Client: The target is a glutathione transferase from Paenibacillus. What does its binding site look like?

Consultant: Several helices and strands form a surface rich in aromatic and other hydrophobic side chains, bordered by polar and charged ones. Our design is a 71-residue minibinder that lays its first helix across this surface, with support from its second and third. Every structure and outcome we discuss is computed, and none is measured.

Client: Here is the target sequence: MSASLSNVELPYYAVIFTSQRTIGDQGYGQMADQMESLGQDQTGFLGIESYRKSSGAGVTISYWKTLEDIRQWKSNPVHQIAQDRGKAKWYQSYSVKVCKVERAYDFEHEDIE

And the starting binder: NNNDGAPPIDFQDMYRFPLLVFLMIRRHKREGGKGKQAFVERVRNMFREFFGEEHQADEEEFLAEVRRSLQ

Computed backbone of the complex, before any changes:
């Protein structure tokens, strides 16, 4: 999954979801590939990246062009039921932060073999 | 009650699976919204792939909200 946004006009927004799952293991990379493919065709959704430890601790960061794009996602019934069920059943704890990305820069090694 | 299923995949991240489905719904509507029943069944199959089949009540609640979002 790539989260490089070097070509995306600033500012943009990030939603940072950090969680501890009640069950400690396993994610599959398959959903990440599906998210990337769909994101390329979606106005207002810029990308997503996810990282998880086997302990169940994890972070998911989604990127959005505007606060209104985030509002539409957060107000959708699908998000609302997932949020309600996540609190009741799936997470020991979580936090959500909505951030405005004012500046960004990247570093990438060229091939160093 | 006994819970012997494998851990749910990625749906335990509050945003990943529902966000995927949200984006699928947006694309479906942009493409004309045809085949609503087939779309819901595809989401059901994905839910089962990620959660297993032992969460039928949660599955039906999720699908009800998917149907509502397709309107």
């Amino acid at each position: 999954m790539s989260a490089s946004l070097s070509n995306v006009e600033l500012p943009y927004y990030a939603v940072i979801f950090t969680s501890q799952r009640t069950i400690g293991d396993q994610g599959y990379g398959q959903m990440a590939d599906q998210m990337e493919s769909l994101g390329q065709d979606q106005t207002g959704f810029l990308g997503i990246e996810s990282y998880r430890k086997s302990s169940g601790a994890g972070v998911t960061i989604s990127y959005w062009k505007t606060l209104e794009d985030i509002r539409q996602w957060k107000s959708n019934p699908v998000h609302q039921i997932a949020q309600d069920r996540g609190k009741a059943k799936w997470y020991q704890s979580y936090s959500v932060k909505v951030c405005k990305v004012e500046r960004a820069y990247d570093f990438e090694h060229e091939d160093i073999e | 009650n006994n819970n012997d299923g494998a851990p749910p995949i990625d749906f335990q991240d509050m945003y990943r699976f529902p966000l995927l489905v949200f984006l699928m719904i947006r694309r479906h509507k942009r493409e004309g919204g045809k085949g609503k029943q087939a779309f819901v069944e595809r989401v059901r199959n994905m839910f089962r792939e990620f959660f297993g089949e032992e969460h039928q009540a949660d599955e039906e609640e999720f699908l009800a909200e998917v149907r509502r979002s397709l309107q």

Each round mutates the binder, using the running best as both template and comparison. What happens with P18→A/F22→Y?

Consultant: The pair is predicted to be very helpful and becomes the running best. Both positions lie in the first helix. Y22 keeps the phenylalanine's contacts with target W64, Q72, W73 and N76 and adds a hydrogen bond to the W73 backbone. A18 only grazes target W73, V78 and A82, where proline rested, but alanine generally suits a helix better. Either mutation could account for the gain.

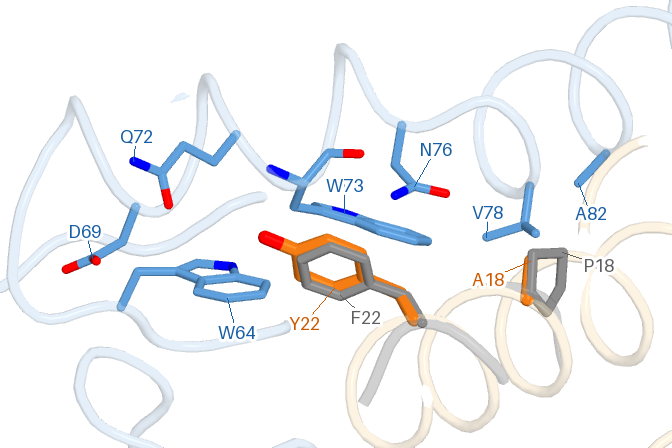
P18→A/F22→Y near target W64, W73 and V78, with old side chains gray, new ones orange and target residues blue. Only one of the repeated predictions is pictured each time, with dashes for its possible hydrogen bonds; the discussion ignores those that don't recur across predictions.

Client: What about P8→A/R16→M?

Consultant: This is predicted to be harmful, so it is dropped. In the binder's opening loop, P8 lies against target W90, whereas alanine finds no lasting partner. In the first helix, M16 keeps target Y28, M31 and S50 but trades T60 for A32. The two effects cannot be separated here.

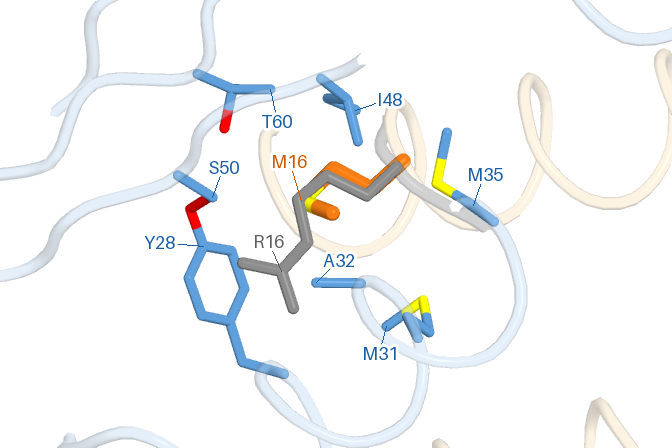
R16→M among target Y28, M31, S50 and T60.

Client: And V66→A, in the third helix?

Consultant: It is predicted to be harmless, with no advantage, so the running best stays. Valine and alanine both merely brush target V78, which suggests there is little contact to lose.

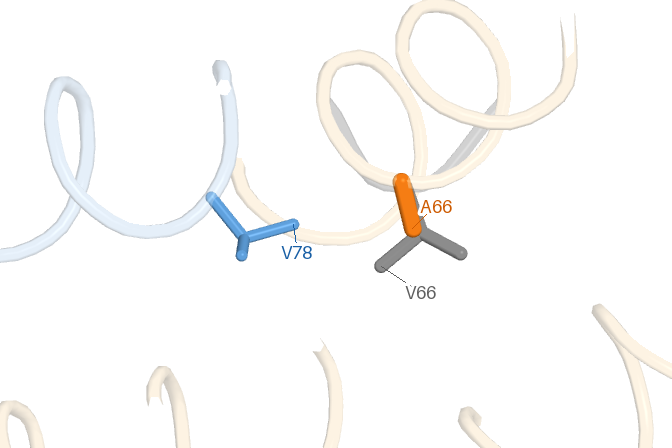
V66→A beside target V78.

Client: How does R27→K/R30→E fare?

Consultant: The prediction is neutral, and neither mutation is kept. Toward the end of the first helix, K27 forms a salt bridge with target D41 that R27 lacks in the running best. Meanwhile, E30 gives up arginine's hydrogen bond to the D41 backbone. The gain and loss may cancel.

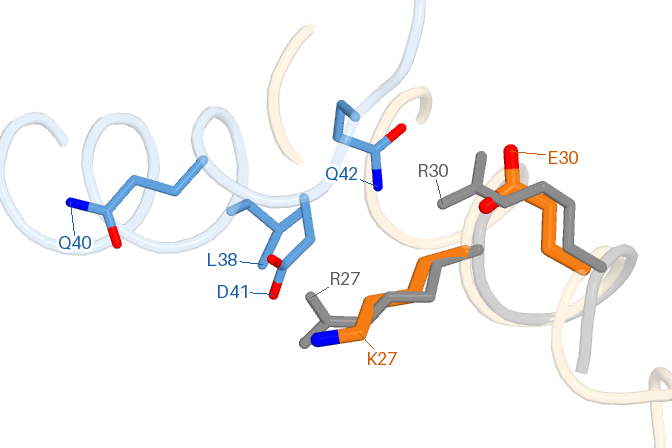
R27→K/R30→E near target L38, D41 and Q42.

Client: What does F50→Y do in the second helix?

Consultant: It is predicted to be harmless but no better, so F50 stays. The ring still rests on target M31, and its packing against Q34 gives way to a hydrogen bond. Such a bond may earn little when water can satisfy the same groups.

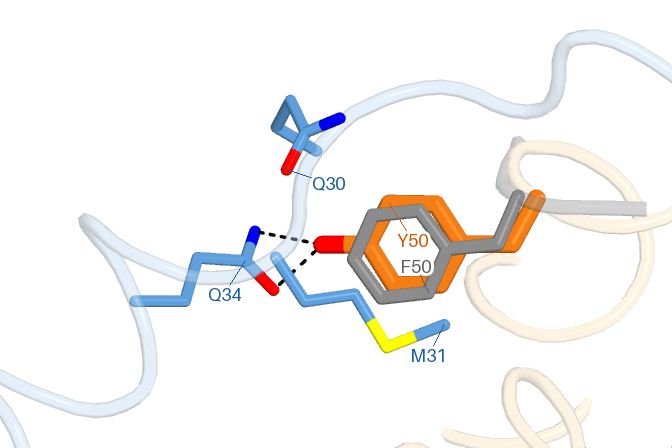
F50→Y with target Q30, M31 and Q34.

Client: Suppose we combine R16→M/F62→Y.

Consultant: That combination is predicted to be harmful and is set aside. M16 holds on to target M31 and S50 but loses Y28 and T60. In the third helix, Y62 meets target V78 and I81 just as phenylalanine does. The contact losses point toward position 16, though placing a hydroxyl among hydrophobic residues could also carry a cost.

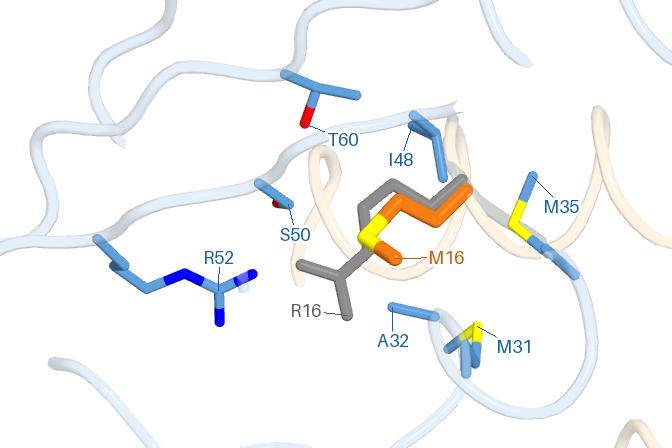
R16→M near target M31, S50, R52 and T60.

Client: What comes of Q12→E/A18→S?

Consultant: These first-helix mutations are predicted to be harmful together, leaving the running best unchanged. Q12 hydrogen-bonds to target S19 and T60 and to the backbones of G58 and T60. Glutamate keeps the S19 bond but loses the others, gaining a V59 backbone bond and a salt bridge with target R52. Unlike glutamine, its side chain normally cannot donate a hydrogen bond, which may matter here. S18 bonds to the backbone of target V78, but serine is less favorable in helices than alanine.

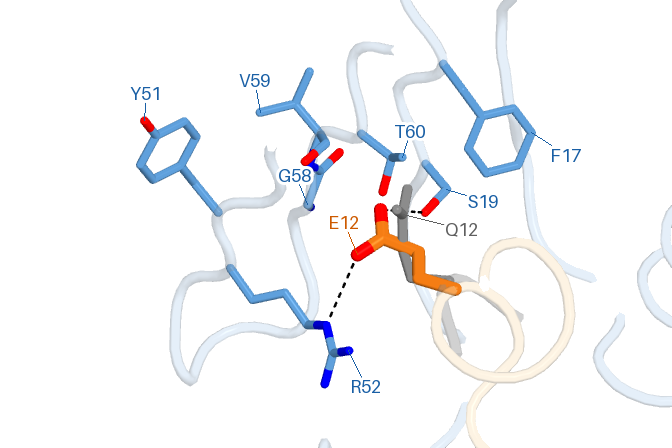
Q12→E among target F17, S19, R52 and T60.

Client: And Y15→A/Y22→F?

Consultant: The pair is predicted to be harmless, though it is not adopted. In the first helix, A15 retains target F17 while losing tyrosine's contacts with T60 and W73. F22 keeps its packing but loses the bond to the target's W73 backbone. The contacts do not explain this tolerance. It hints that the Y22 hydroxyl is dispensable and that removing proline matters in the first round, without isolating either effect.

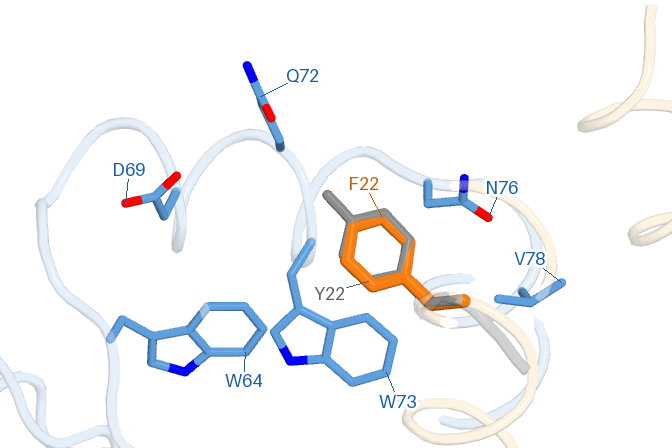
Y22→F beside target W64, Q72, W73 and N76.

Client: How about A18→W/L20→M?

Consultant: This round is predicted to be very harmful, and it is rejected. M20 touches the same target residues as leucine: Q34, M35 and L38. W18 presses against target V78 and A82, which alanine only skims, and binder P8, F11 and M14 each lose a contact. Tryptophan may be too bulky to let the first helix settle, although a cost from methionine cannot be excluded.

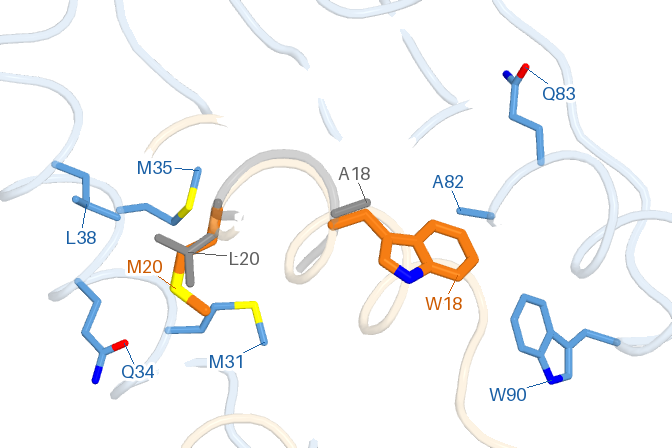
A18→W/L20→M near target Q34, M35, L38 and A82.

Client: What does F11→I do alone?

Consultant: It is predicted to be helpful and joins the running best. At the start of the first helix, isoleucine keeps the contacts with target F17, G86 and Y94. It exchanges Q83 for Q92, and its backbone now hydrogen-bonds to that target glutamine. The smaller, branched side chain plausibly fills the hydrophobic space while letting the main chain sit more favorably.

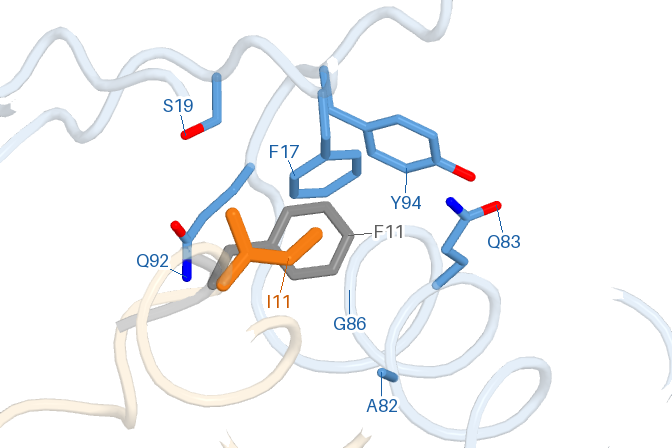
F11→I among target F17, G86, Q92 and Y94.

Client: From there, what about I11→A/R16→M?

Consultant: It is predicted to be harmful, so I11 and R16 remain. A11 touches target W90 but loses all of isoleucine's partners, including the Q92 bond. M16 loses target M31, and binder Q12 loses its bonds to the target backbone at F17, G58 and T60. Alanine may be too small to anchor this end of the helix, though the blame could be shared.

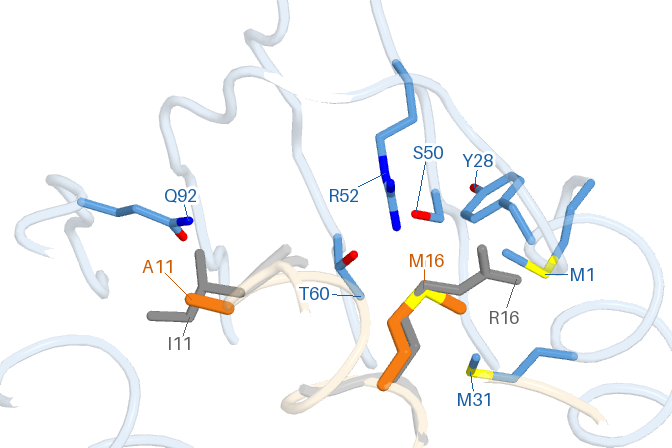
I11→A/R16→M with target Y28, M31, S50 and Q92.

Client: What is the outcome of I9→L/E65→A?

Consultant: Together they are predicted to be helpful, and both enter the running best. In the loop, L9 keeps target W90 and adds a hydrogen bond from its backbone to target Q92. In the third helix, A65 retains target P77, V78 and I81 without bringing a charge to that nonpolar patch. Either the added bond or the removed charge could be responsible.

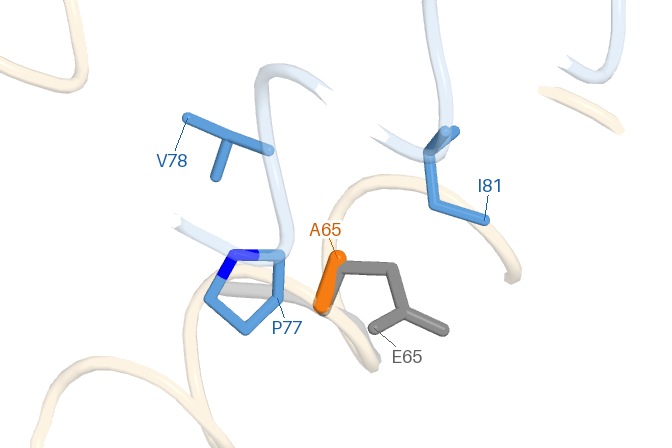
E65→A facing target P77, V78 and I81.

Client: And R16→M/R68→K on this version?

Consultant: Here the prediction is neutral, and the running best holds. M16 exchanges arginine's salt bridge with target D25 and hydrogen bond to S50 for packing that includes M31 and M35. It also removes a positive charge near target R52, while binder Q12 finds different partners. These shifts may balance. In the third helix, K68 rests on target P77 as arginine does.

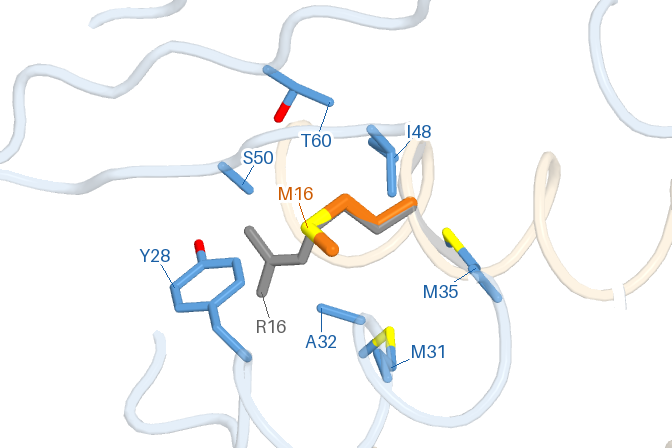
R16→M among target Y28, M31, M35 and S50.

Client: What happens with Y22→S/E49→L?

Consultant: The pair is predicted to be harmful and is discarded. S22 reaches only target W73, losing W64, Q72, N76 and the backbone hydrogen bond. Position 49, in the second helix, hardly meets target Q30 with either side chain. Since phenylalanine is tolerated at 22 in an earlier pairing, loss of the aromatic ring is the likelier cause.

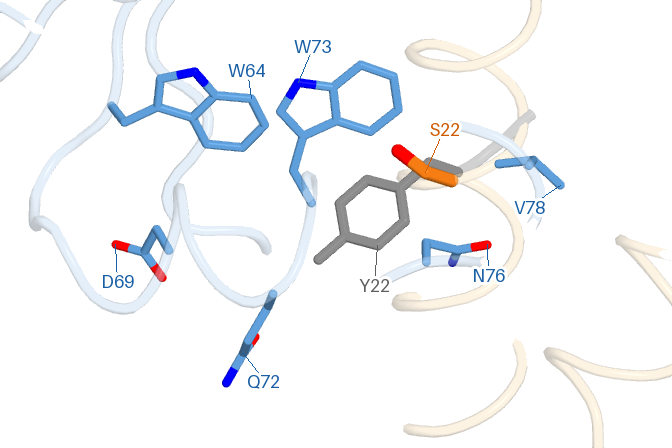
Y22→S near target W64, Q72, W73 and N76.

Client: How does Q12→D/F50→Q compare?

Consultant: This is also predicted to be harmful, and neither is carried forward. The shorter D12 makes a salt bridge with target R52 but abandons glutamine's hydrogen bonds to F17, S19, G58 and T60. Q50 keeps target M31 and loses Q30. As with glutamate, a charge pair at 12 seems a poor substitute for the network, though both rounds include a second mutation.

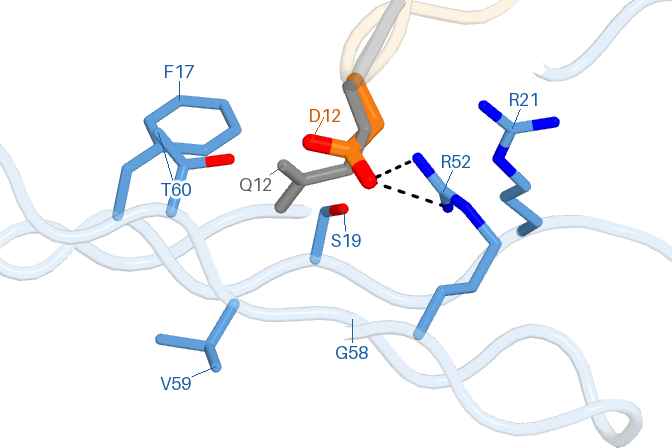
Q12→D among target F17, S19, R52 and T60.

Client: What about D13→M/R16→M?

Consultant: They are predicted to be harmless, without displacing the running best. In the first helix, D13 and R16 make salt bridges with target R52 and D25 respectively, but each also sits near a like charge. Both methionines instead lie against target Y28 and M31. New packing and less repulsion may offset the lost polar bonds.

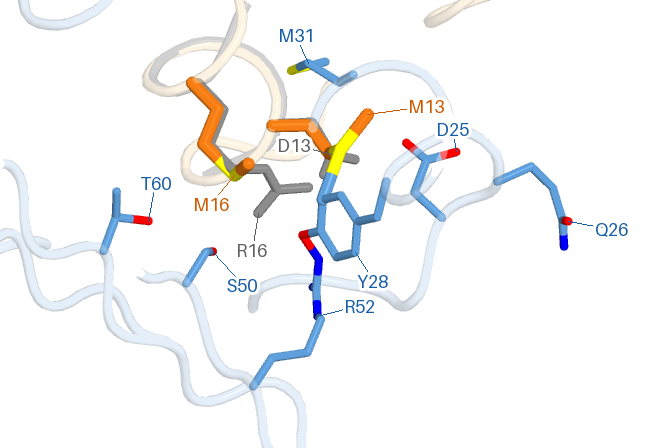
D13→M/R16→M near target D25, Y28, M31 and R52.

Client: And M14→S/E61→H?

Consultant: A neutral result is predicted, so nothing changes. Serine in the first helix loses methionine's contact with target W90. Histidine in the third loses the salt bridge with target R85, but still leans on that residue and also reaches I81. Neither lost interaction appears essential in this combination.

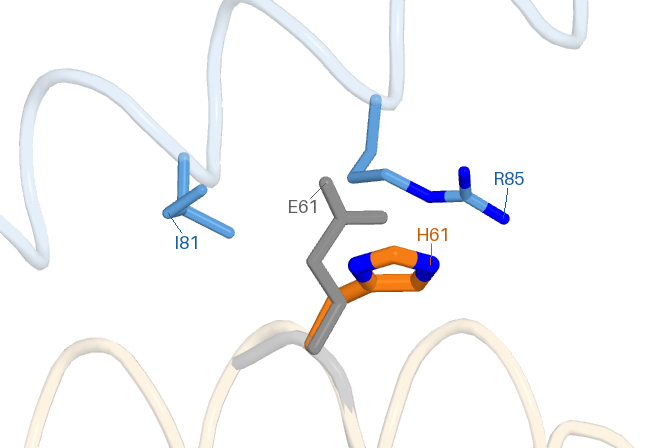
E61→H beside target I81 and R85.

Client: What does L9→I/D58→E give?

Consultant: It is predicted to be harmless, with no gain, and is not kept. I9 stays on target W90 but loses the backbone bond to Q92. In the third helix, the longer E58 forms salt bridges with both target R85 and K89, where aspartate reaches only K89. These effects may cancel, or both may be small.

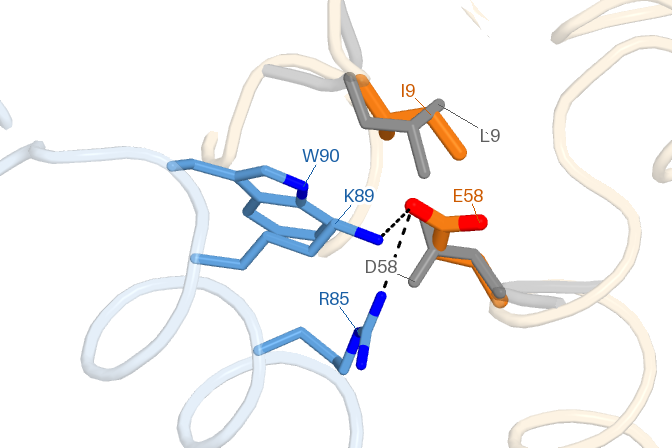
L9→I/D58→E with target R85, K89 and W90.

Client: Which design comes out best overall?

Consultant: The one carrying I9→L/F11→I/P18→A/F22→Y/E65→A. Its predicted binding is far better than that of the start, and its interface is modelled with confidence.

Its sequence is: NNNDGAPPLDIQDMYRFALLVYLMIRRHKREGGKGKQAFVERVRNMFREFFGEEHQADEEEFLAAVRRSLQ

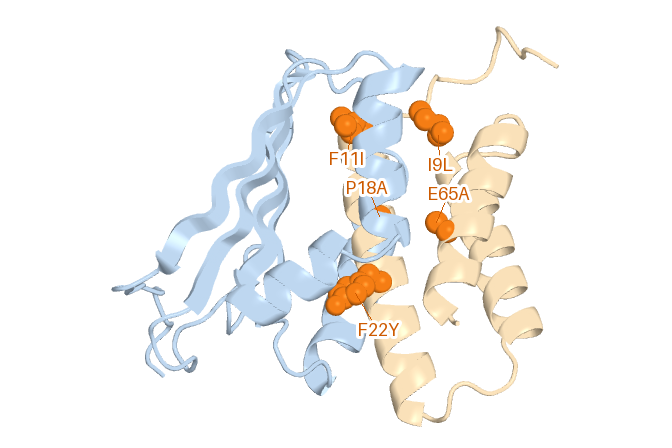
The whole final complex, with the target pale blue, the binder pale orange and side chains that differ from the start as orange spheres.

Client: So what does this target want from a binder?

Consultant: The predictions favor a first helix with hydrophobic side chains matched in size to the site. That means isoleucine at 11 against target F17 and Y94, a small alanine at 18 by target V78, and an aromatic ring at 22 against target W64 and W73. Binder L19 and L23 also pack around target F45, though neither is varied. For polar contacts, they favor glutamine at 12, bonding to the target's strands. The best design adds leucine at 9, whose backbone bonds to target Q92, and alanine at 65 against target P77, V78 and I81.

The predictions disfavor variants with alanine at 11, an acid at 12, serine or tryptophan at 18, or serine at 22, and proline at 18 is suspect too. Each of these warnings rests on paired mutations. Arginine is the safer choice at 16, since methionine appears in harmful and neutral pairs but never a helpful one. Rearranging salt bridges at binder 27, 30, 58 and 61 brings no predicted gain, so side-chain fit and the hydrogen bonds near the start of the first helix come first.